Mutating a minibinder against a bacterial glyoxalase

The binder covers a face of a bacterial glyoxalase where strands rich in aromatic side chains meet loops carrying several acidic residues. The 70-residue starting design reaches this surface mainly through its first and third helices. All structures and binding outcomes here are computed predictions, and none has been measured.

Target sequence: MARITGIGGTFLRSSDPDALTAWYRDILGLGLAEYGQWEQQAGPTVFAAFPADSDYFPGRSMLNFRVDDLAAFVAELGARGVVTEDVQHMEGVGSFTWVTDPEGNRLELWEPSAAR

Starting binder: SLLNRRRRMSRSSVQQFADYIAALAGNPEAARILSGVVDELFADAPDGEIVISDRELRRRMSEALAENLR

Structure prediction before any mutation:
Amino acid sequence: MARITGIGGTFLRSSDPDALTAWYRDILGLGLAEYGQWEQQAGPTVFAAFPADSDYFPGRSMLNFRVDDLAAFVAELGARGVVTEDVQHMEGVGSFTWVTDPEGNRLELWEPSAAR
Amino acid sequence: SLLNRRRRMSRSSVQQFADYIAALAGNPEAARILSGVVDELFADAPDGEIVISDRELRRRMSEALAENLR
Repeated sequence: MARITGIGGTFLRSSDPDALTAWYRDILGLGLAEYGQWEQQAGPTVFAAFPADSDYFPGRSMLNFRVDDLAAFVAELGARGVVTEDVQHMEGVGSFTWVTDPEGNRLELWEPSAAR
Repeated sequence: SLLNRRRRMSRSSVQQFADYIAALAGNPEAARILSGVVDELFADAPDGEIVISDRELRRRMSEALAENLR
């Protein structure tokens, strides 16, 4: 039986798609090769449905990006002029912060806890 | 910020937030601990709503994990 094997892409609407792509590539540091395709590192991916009245994020979806060292990444974002929320840690889950992209999309940045 | 806004939340909404955190944990013990937090939050609101901010909800769940997860 055929199966879904993973997420093959994510797509954002934008009033200026080239500028938004550049922000993700240059400021957030996605490893976009030859514009658009990104070979990401292996790691856990989560799908979750939130209630329609949740205000945890605006719009209909939020991207969560894995980060290998959140404290260091927050410092790098700060040097690039990007504001992050306070880092929050949850035992057994990892550490989190949030940023907003230039078009108001909220993003969750997550350093998973080490396997134990 | 949006995380500080207090709002009315149903039990099912709080459980779905707990389920999201549990999925990030990838750990059935975390899921059990967080369901316990939901039960505690609704102990005095059995008919289904509390007023809470996302920041406070996340704090409560974080404390429970820190105290109970090995």

Every mutation is in the binder. Each trial is made on, and compared with, the current lead, which at first is the starting design.

Trial 1, p.Leu24Arg + p.Leu69Glu, comes out far behind in the prediction. Leu24, in the first helix, sits against target Val46, Val93, Phe96 and Trp110, while Leu69, near the C-terminus, lies on target Glu91 and Gly92. The mutant cannot be placed reliably, so its contacts are unknown. A charge in that nonpolar pocket, or an acid beside Glu91, could be responsible.

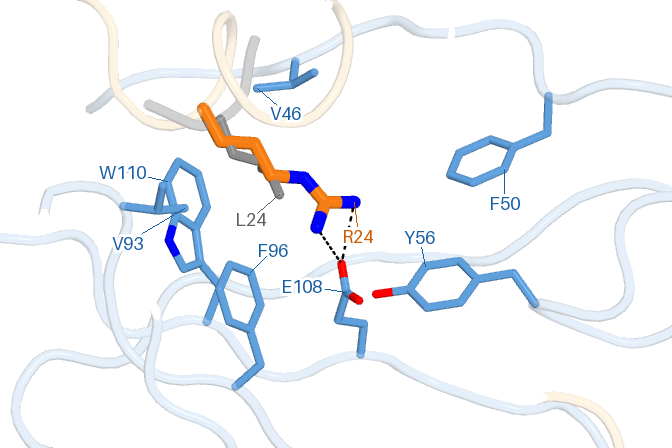
The p.Leu24Arg site with target Val46, Val93, Phe96 and Trp110, colored with the old side chain gray, the new one orange and target residues blue. These views use one predicted model apiece and draw its polar contacts as dashes; the text follows the consensus of the predictions, so the two can differ.

Trial 2, p.Leu3Arg + p.Leu69Lys, leaves predicted affinity about level. In the N-terminal loop, Arg3 gives up leucine's contact with target Trp98 and forms a salt bridge to target Glu85, but also approaches the like-charged target Arg106. These effects may cancel. Lys69 still rests on target Glu91.

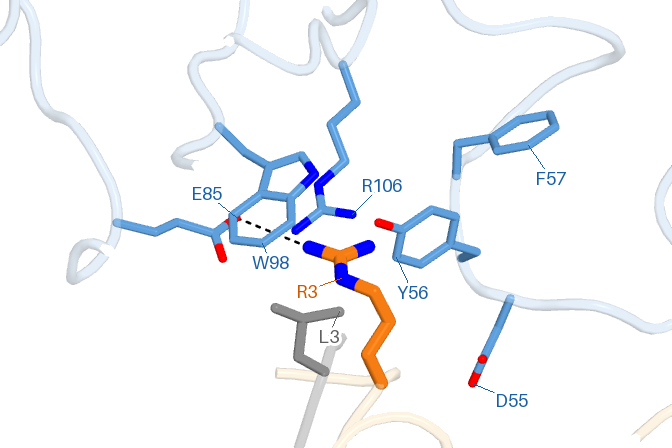
The p.Leu3Arg site with target Glu85, Trp98 and Arg106.

Trial 3, p.Leu2Pro + p.Arg58Phe, ranks about the same. Position 2 only grazes target Asp55 either way. In the third helix, Arg58 hydrogen-bonds to target Tyr56 and pairs with target Glu108. Phe58 trades those polar links for broader packing on target Tyr56, Gln88, Met90, Phe96 and Trp98, apparently an even exchange.

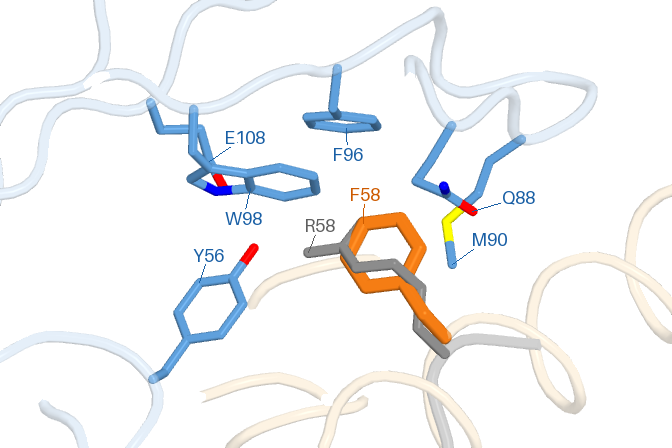
The p.Arg58Phe site with target Tyr56, Met90, Trp98 and Glu108.

Trial 4, p.Tyr20Lys + p.Arg58Gln, is expected to hurt. Tyr20, in the first helix, lies against target Ala48, Phe50 and Tyr56 and hydrogen-bonds to target Glu108. No dependable arrangement emerges for the mutant. Removing both this ring and Arg58's salt bridge plausibly weakens the center of the interface.

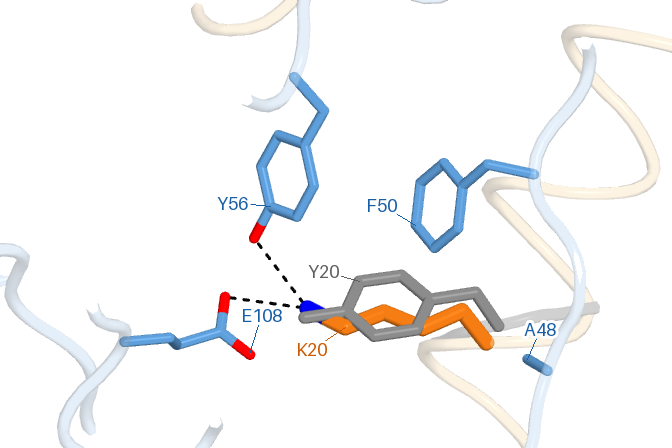
The p.Tyr20Lys site with target Ala48, Phe50, Tyr56 and Glu108.

Trial 5, p.Ala25Val + p.Ala66His, makes little difference to the calculation. Both helical alanines only brush the target. Val25 now reaches target Val93 and His66 meets target Glu91, but this extra contact at the rim brings no evident benefit.

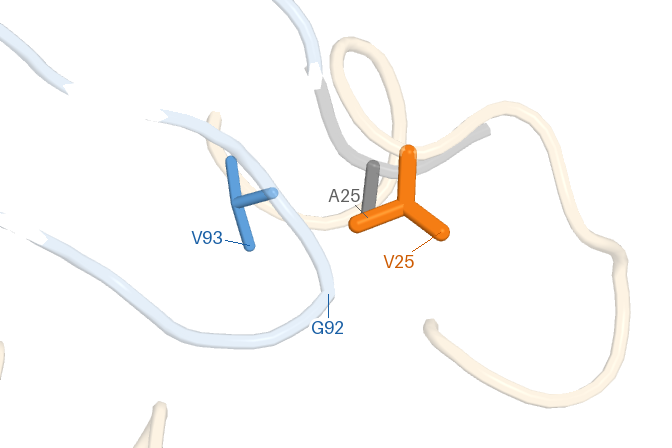
The p.Ala25Val site with target Gly92 and Val93.

With trial 6, p.Ser13Val + p.Asp54Tyr, predicted affinity rises sharply. Asp54, in the third helix, holds a negative charge close to target Asp55. Tyr54 removes that charge, hydrogen-bonds to target Ser54 and Asp55, and nestles against Asp55 and Tyr56. Val13, in the first helix, offers target Pro51 a more hydrophobic partner than serine. Relieved repulsion is an appealing explanation, though either mutation may contribute. Both enter the current lead.

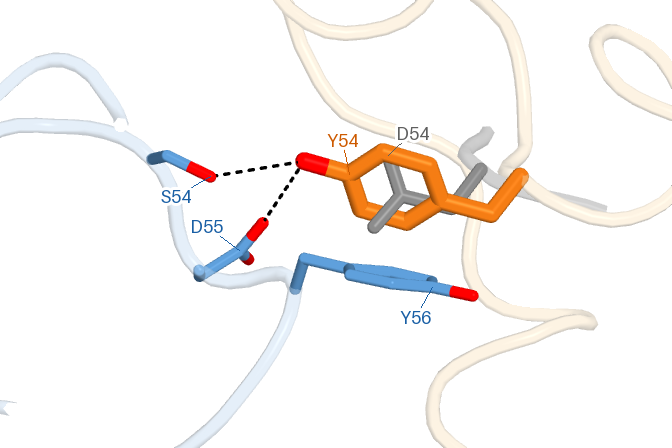
The p.Asp54Tyr site with target Ser54, Asp55 and Tyr56.

Trial 7, p.Ser10Arg + p.Ala64Ser, comes out ahead in the prediction. Ser10, in the first strand, has no lasting contact, whereas Arg10 forms a salt bridge to target Asp53. Position 64 stays clear of the target, making the new charge pair the likelier cause. Both mutations are carried forward.

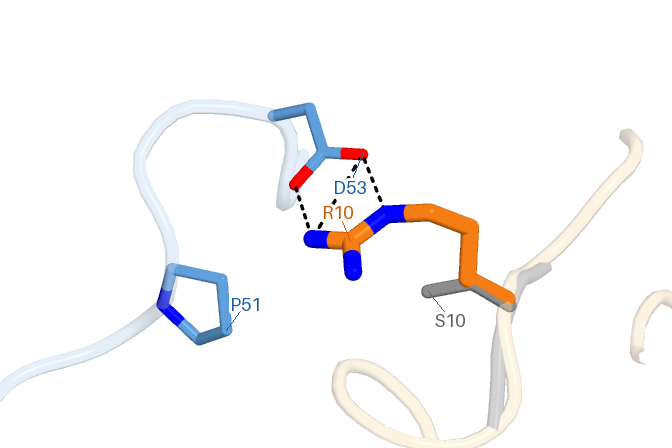
The p.Ser10Arg site with target Pro51 and Asp53.

Trial 8, p.Ala23Asp + p.Arg55Glu + p.Arg58Ile, ranks level with the current lead. Asp23 keeps alanine's contact with target Val46, and Glu55 brings a like charge near target Asp86. Ile58 loses the hydrogen bond to target Tyr56 but fits against target Gln88, Met90 and Trp98, which may compensate.

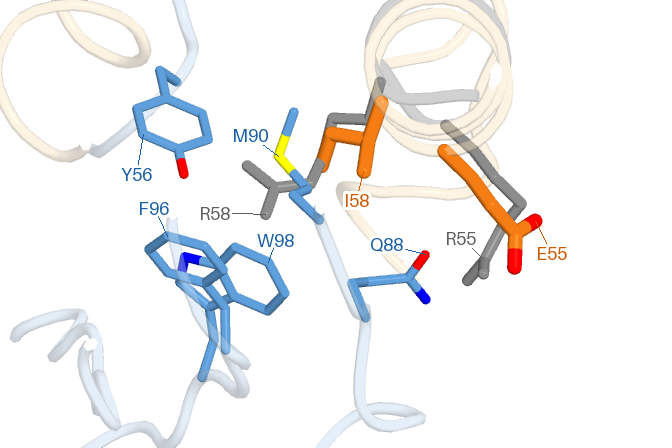
The p.Arg58Ile and p.Arg55Glu sites with target Gln88, Met90 and Trp98.

Predicted affinity hardly moves in trial 9, p.Leu2Glu + p.Arg55Lys. Glu2 gives up leucine's contact with target Arg106 and sits near target Asp55, while position 55 still just skims target Gln88. Binder Tyr54 also loses its hydrogen bonds, so the contacts do not explain the unchanged result.

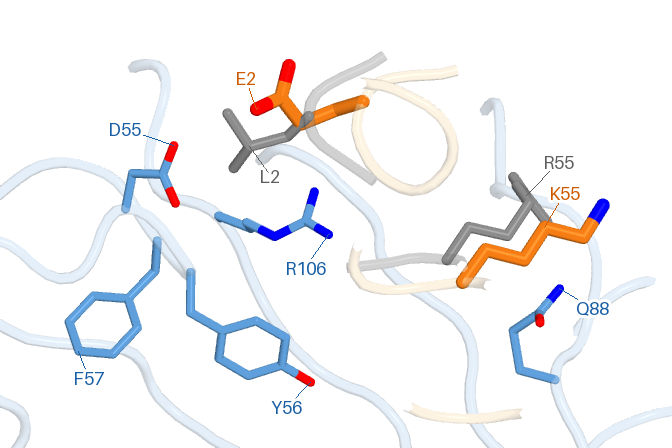
The p.Leu2Glu and p.Arg55Lys sites with target Asp55, Gln88 and Arg106.

Trial 10, p.Arg10Asp + p.Arg58Gln, is strongly disfavored by the calculation. Asp10 turns the salt bridge with target Asp53 into a meeting of like charges. Gln58 scarcely reaches the target, losing arginine's hydrogen bond to Tyr56 and its packing on Phe96 and Trp98. Both losses could matter.

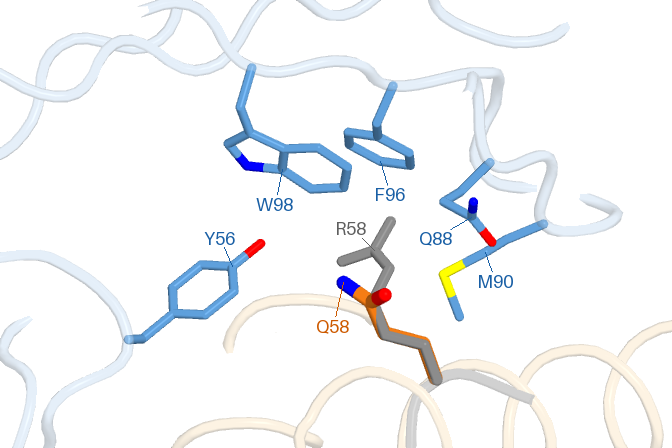
The p.Arg58Gln site with target Tyr56, Phe96 and Trp98.

Trial 11, p.Arg7Gln + p.Arg58Asn + p.Leu69Val, ranks lower. Gln7, in the first strand, gives up the salt bridge to target Asp55, and the short Asn58 leaves the target's aromatic rings for Met90. Position 69 remains marginal. Binder Tyr54 also lets go of Asp55, suggesting a looser hold on that loop.

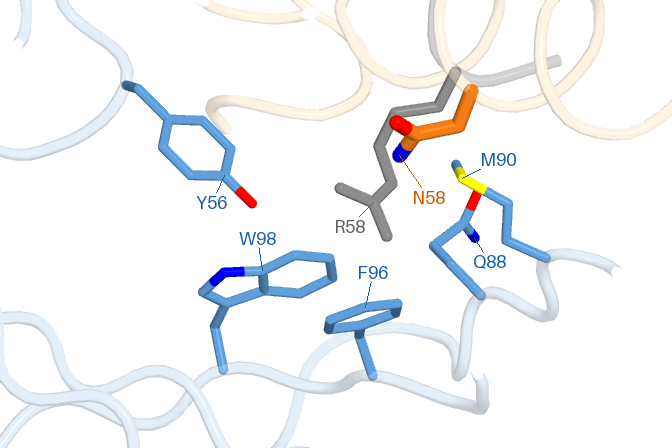
The p.Arg58Asn site with target Tyr56, Met90 and Trp98.

Trial 12, p.Arg7Phe + p.Ile21Val + p.Arg58Asn, roughly ties in the prediction. Phe7 replaces the salt bridge with packing on target Asp55, Val21 keeps isoleucine's contacts with target Met90 and Val93, and Asn58 makes only glancing contact. The ring at position 7 may offset the losses. Evidently Asn58 alone is not enough to account for the previous decline.

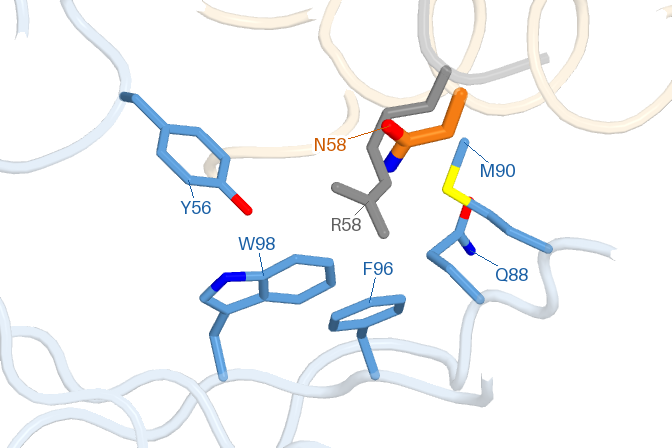
The p.Arg58Asn site with target Gln88, Met90 and Trp98.

Predicted affinity falls in trial 13, p.Leu24Met + p.Arg58Lys. Met24 meets the same target Val46, Phe96 and Trp110 as leucine. Lys58 retains the hydrogen bond to target Tyr56 but exchanges target Phe96 for Met90, and binder Ile21 slips off target Val93. Such similar contacts explain little, though a subtly poorer fit is possible.

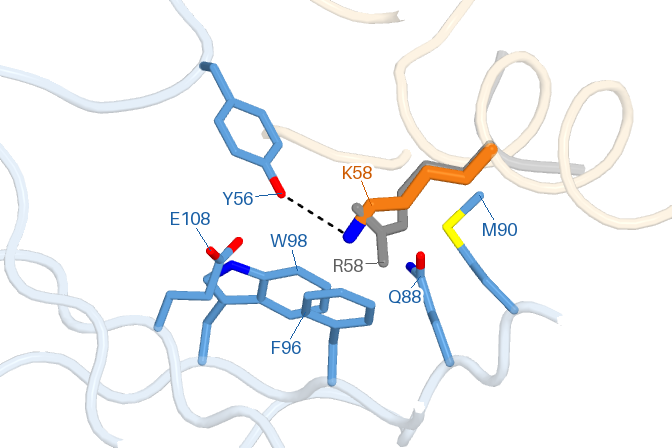
The p.Arg58Lys site with target Tyr56, Met90, Phe96 and Trp98.

Trial 14, p.Gln16Ile + p.Leu24Ile, is expected to hurt considerably. Gln16, in the first helix, hydrogen-bonds to the backbone of target Ala49 and lies along target Ala49, Phe50 and Pro51. Ile16 keeps only Pro51. Ile24 stays in the pocket and adds target Val93, but its branching close to the backbone may suit the helix or pocket poorly. The two effects cannot be separated.

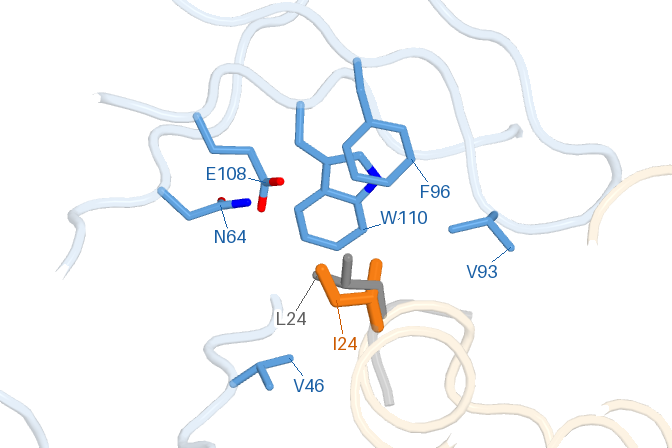
The p.Leu24Ile site with target Val46, Val93, Phe96 and Trp110.

Trial 15, p.Leu3Val + p.Arg58Ile, is neither favored nor disfavored by the calculation. Val3 keeps target Trp98 and adds target Glu85. Ile58 again substitutes packing on target Gln88, Met90 and Trp98 for arginine's hydrogen bond, suggesting that this site accepts a nonpolar side chain.

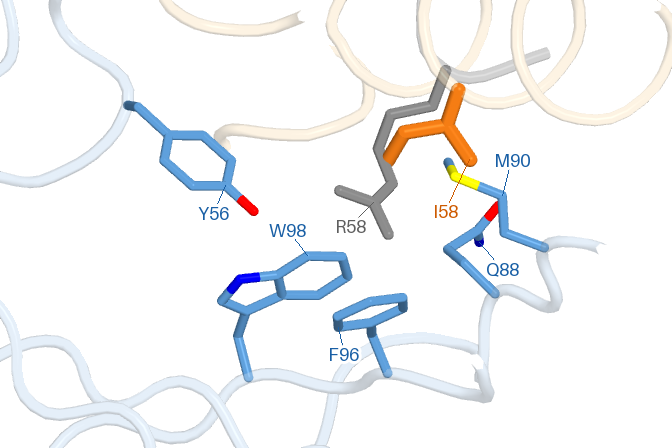
The p.Arg58Ile site with target Gln88, Met90 and Trp98.

Trial 16, p.Tyr20Ser + p.Tyr54Met + p.Arg58Glu, ranks far lower. Ser20 keeps target Phe50 but loses target Tyr56 and the hydrogen bond to target Glu108. Met54 rests on Tyr56 without tyrosine's hydrogen bonds, and Glu58 contacts only target Met90. The loss of aromatic packing and polar links across the interface probably adds up.

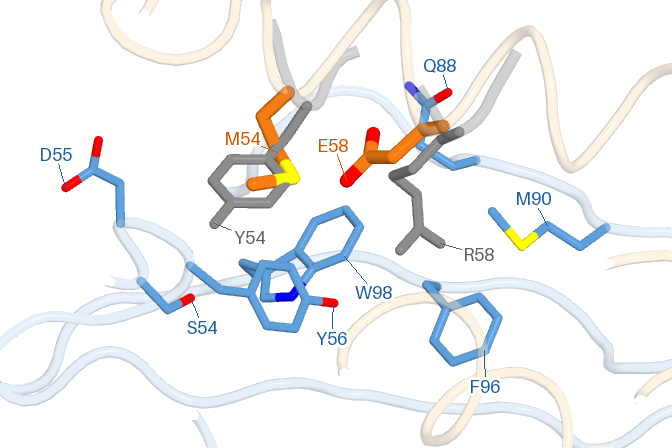
The p.Arg58Glu and p.Tyr54Met sites with target Asp55, Tyr56, Met90 and Trp98.

Trial 17, p.Gln16Glu + p.Phe17Met + p.Arg58Phe, is favored by the calculation. Glu16 loses the backbone hydrogen bond but, unlike isoleucine, stays along target Ala49, Phe50 and Pro51. Beside it, Met17 reaches target Phe50 as well as Tyr56. Phe58 exchanges arginine's hydrogen bond for packing on target Tyr56, Met90 and Trp98, and binder Leu2 gains contacts with target Tyr56, Glu85 and Trp98. Better nonpolar fit may explain the gain, but Phe58 brought no advance in trial 3 and cannot take sole credit. All three mutations are kept.

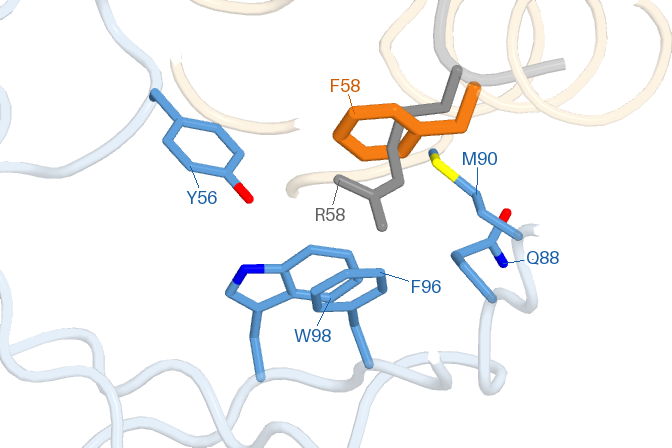
The p.Arg58Phe site with target Tyr56, Met90 and Trp98.

The best design overall is therefore p.Ser10Arg + p.Ser13Val + p.Gln16Glu + p.Phe17Met + p.Asp54Tyr + p.Arg58Phe + p.Ala64Ser. It comes out far ahead of the start in the prediction, with a confidently modelled interface.

Final binder: SLLNRRRRMRRSVVQEMADYIAALAGNPEAARILSGVVDELFADAPDGEIVISYRELFRRMSESLAENLR

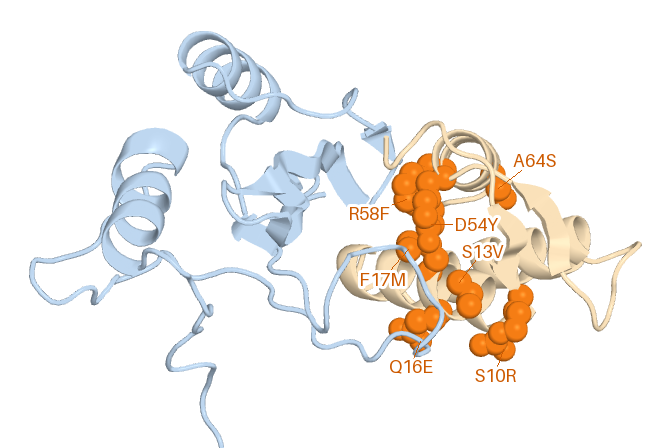
The final complex, with the target pale blue, the binder pale orange and side chains that differ from the start shown as orange spheres.

The predictions favor a nonpolar center with charges that complement the target's acidic rim, although no mutation is tested alone. In the binder's first helix, they support keeping Tyr20 between target Phe50 and Glu108, and Leu24 in the pocket of target Val46, Val93, Phe96 and Trp110. Every trial replacing either ranks lower. Position 16 appears to suit a long polar side chain, with nonpolar neighbors at 13 and 17 covering target Pro51, Phe50 and Tyr56.

Binder position 58, facing target Met90 and Trp98, accepts phenylalanine, isoleucine or arginine. Glutamine, glutamate and lysine there appear only in lower-ranking designs. Beside target Asp53 and Asp55, the calculation favors arginine at binder position 10 and tyrosine at 54, and aspartate is best avoided at both. Binder positions 2, 3, 25, 55 and 66 tolerate the changes tried, with little predicted reward.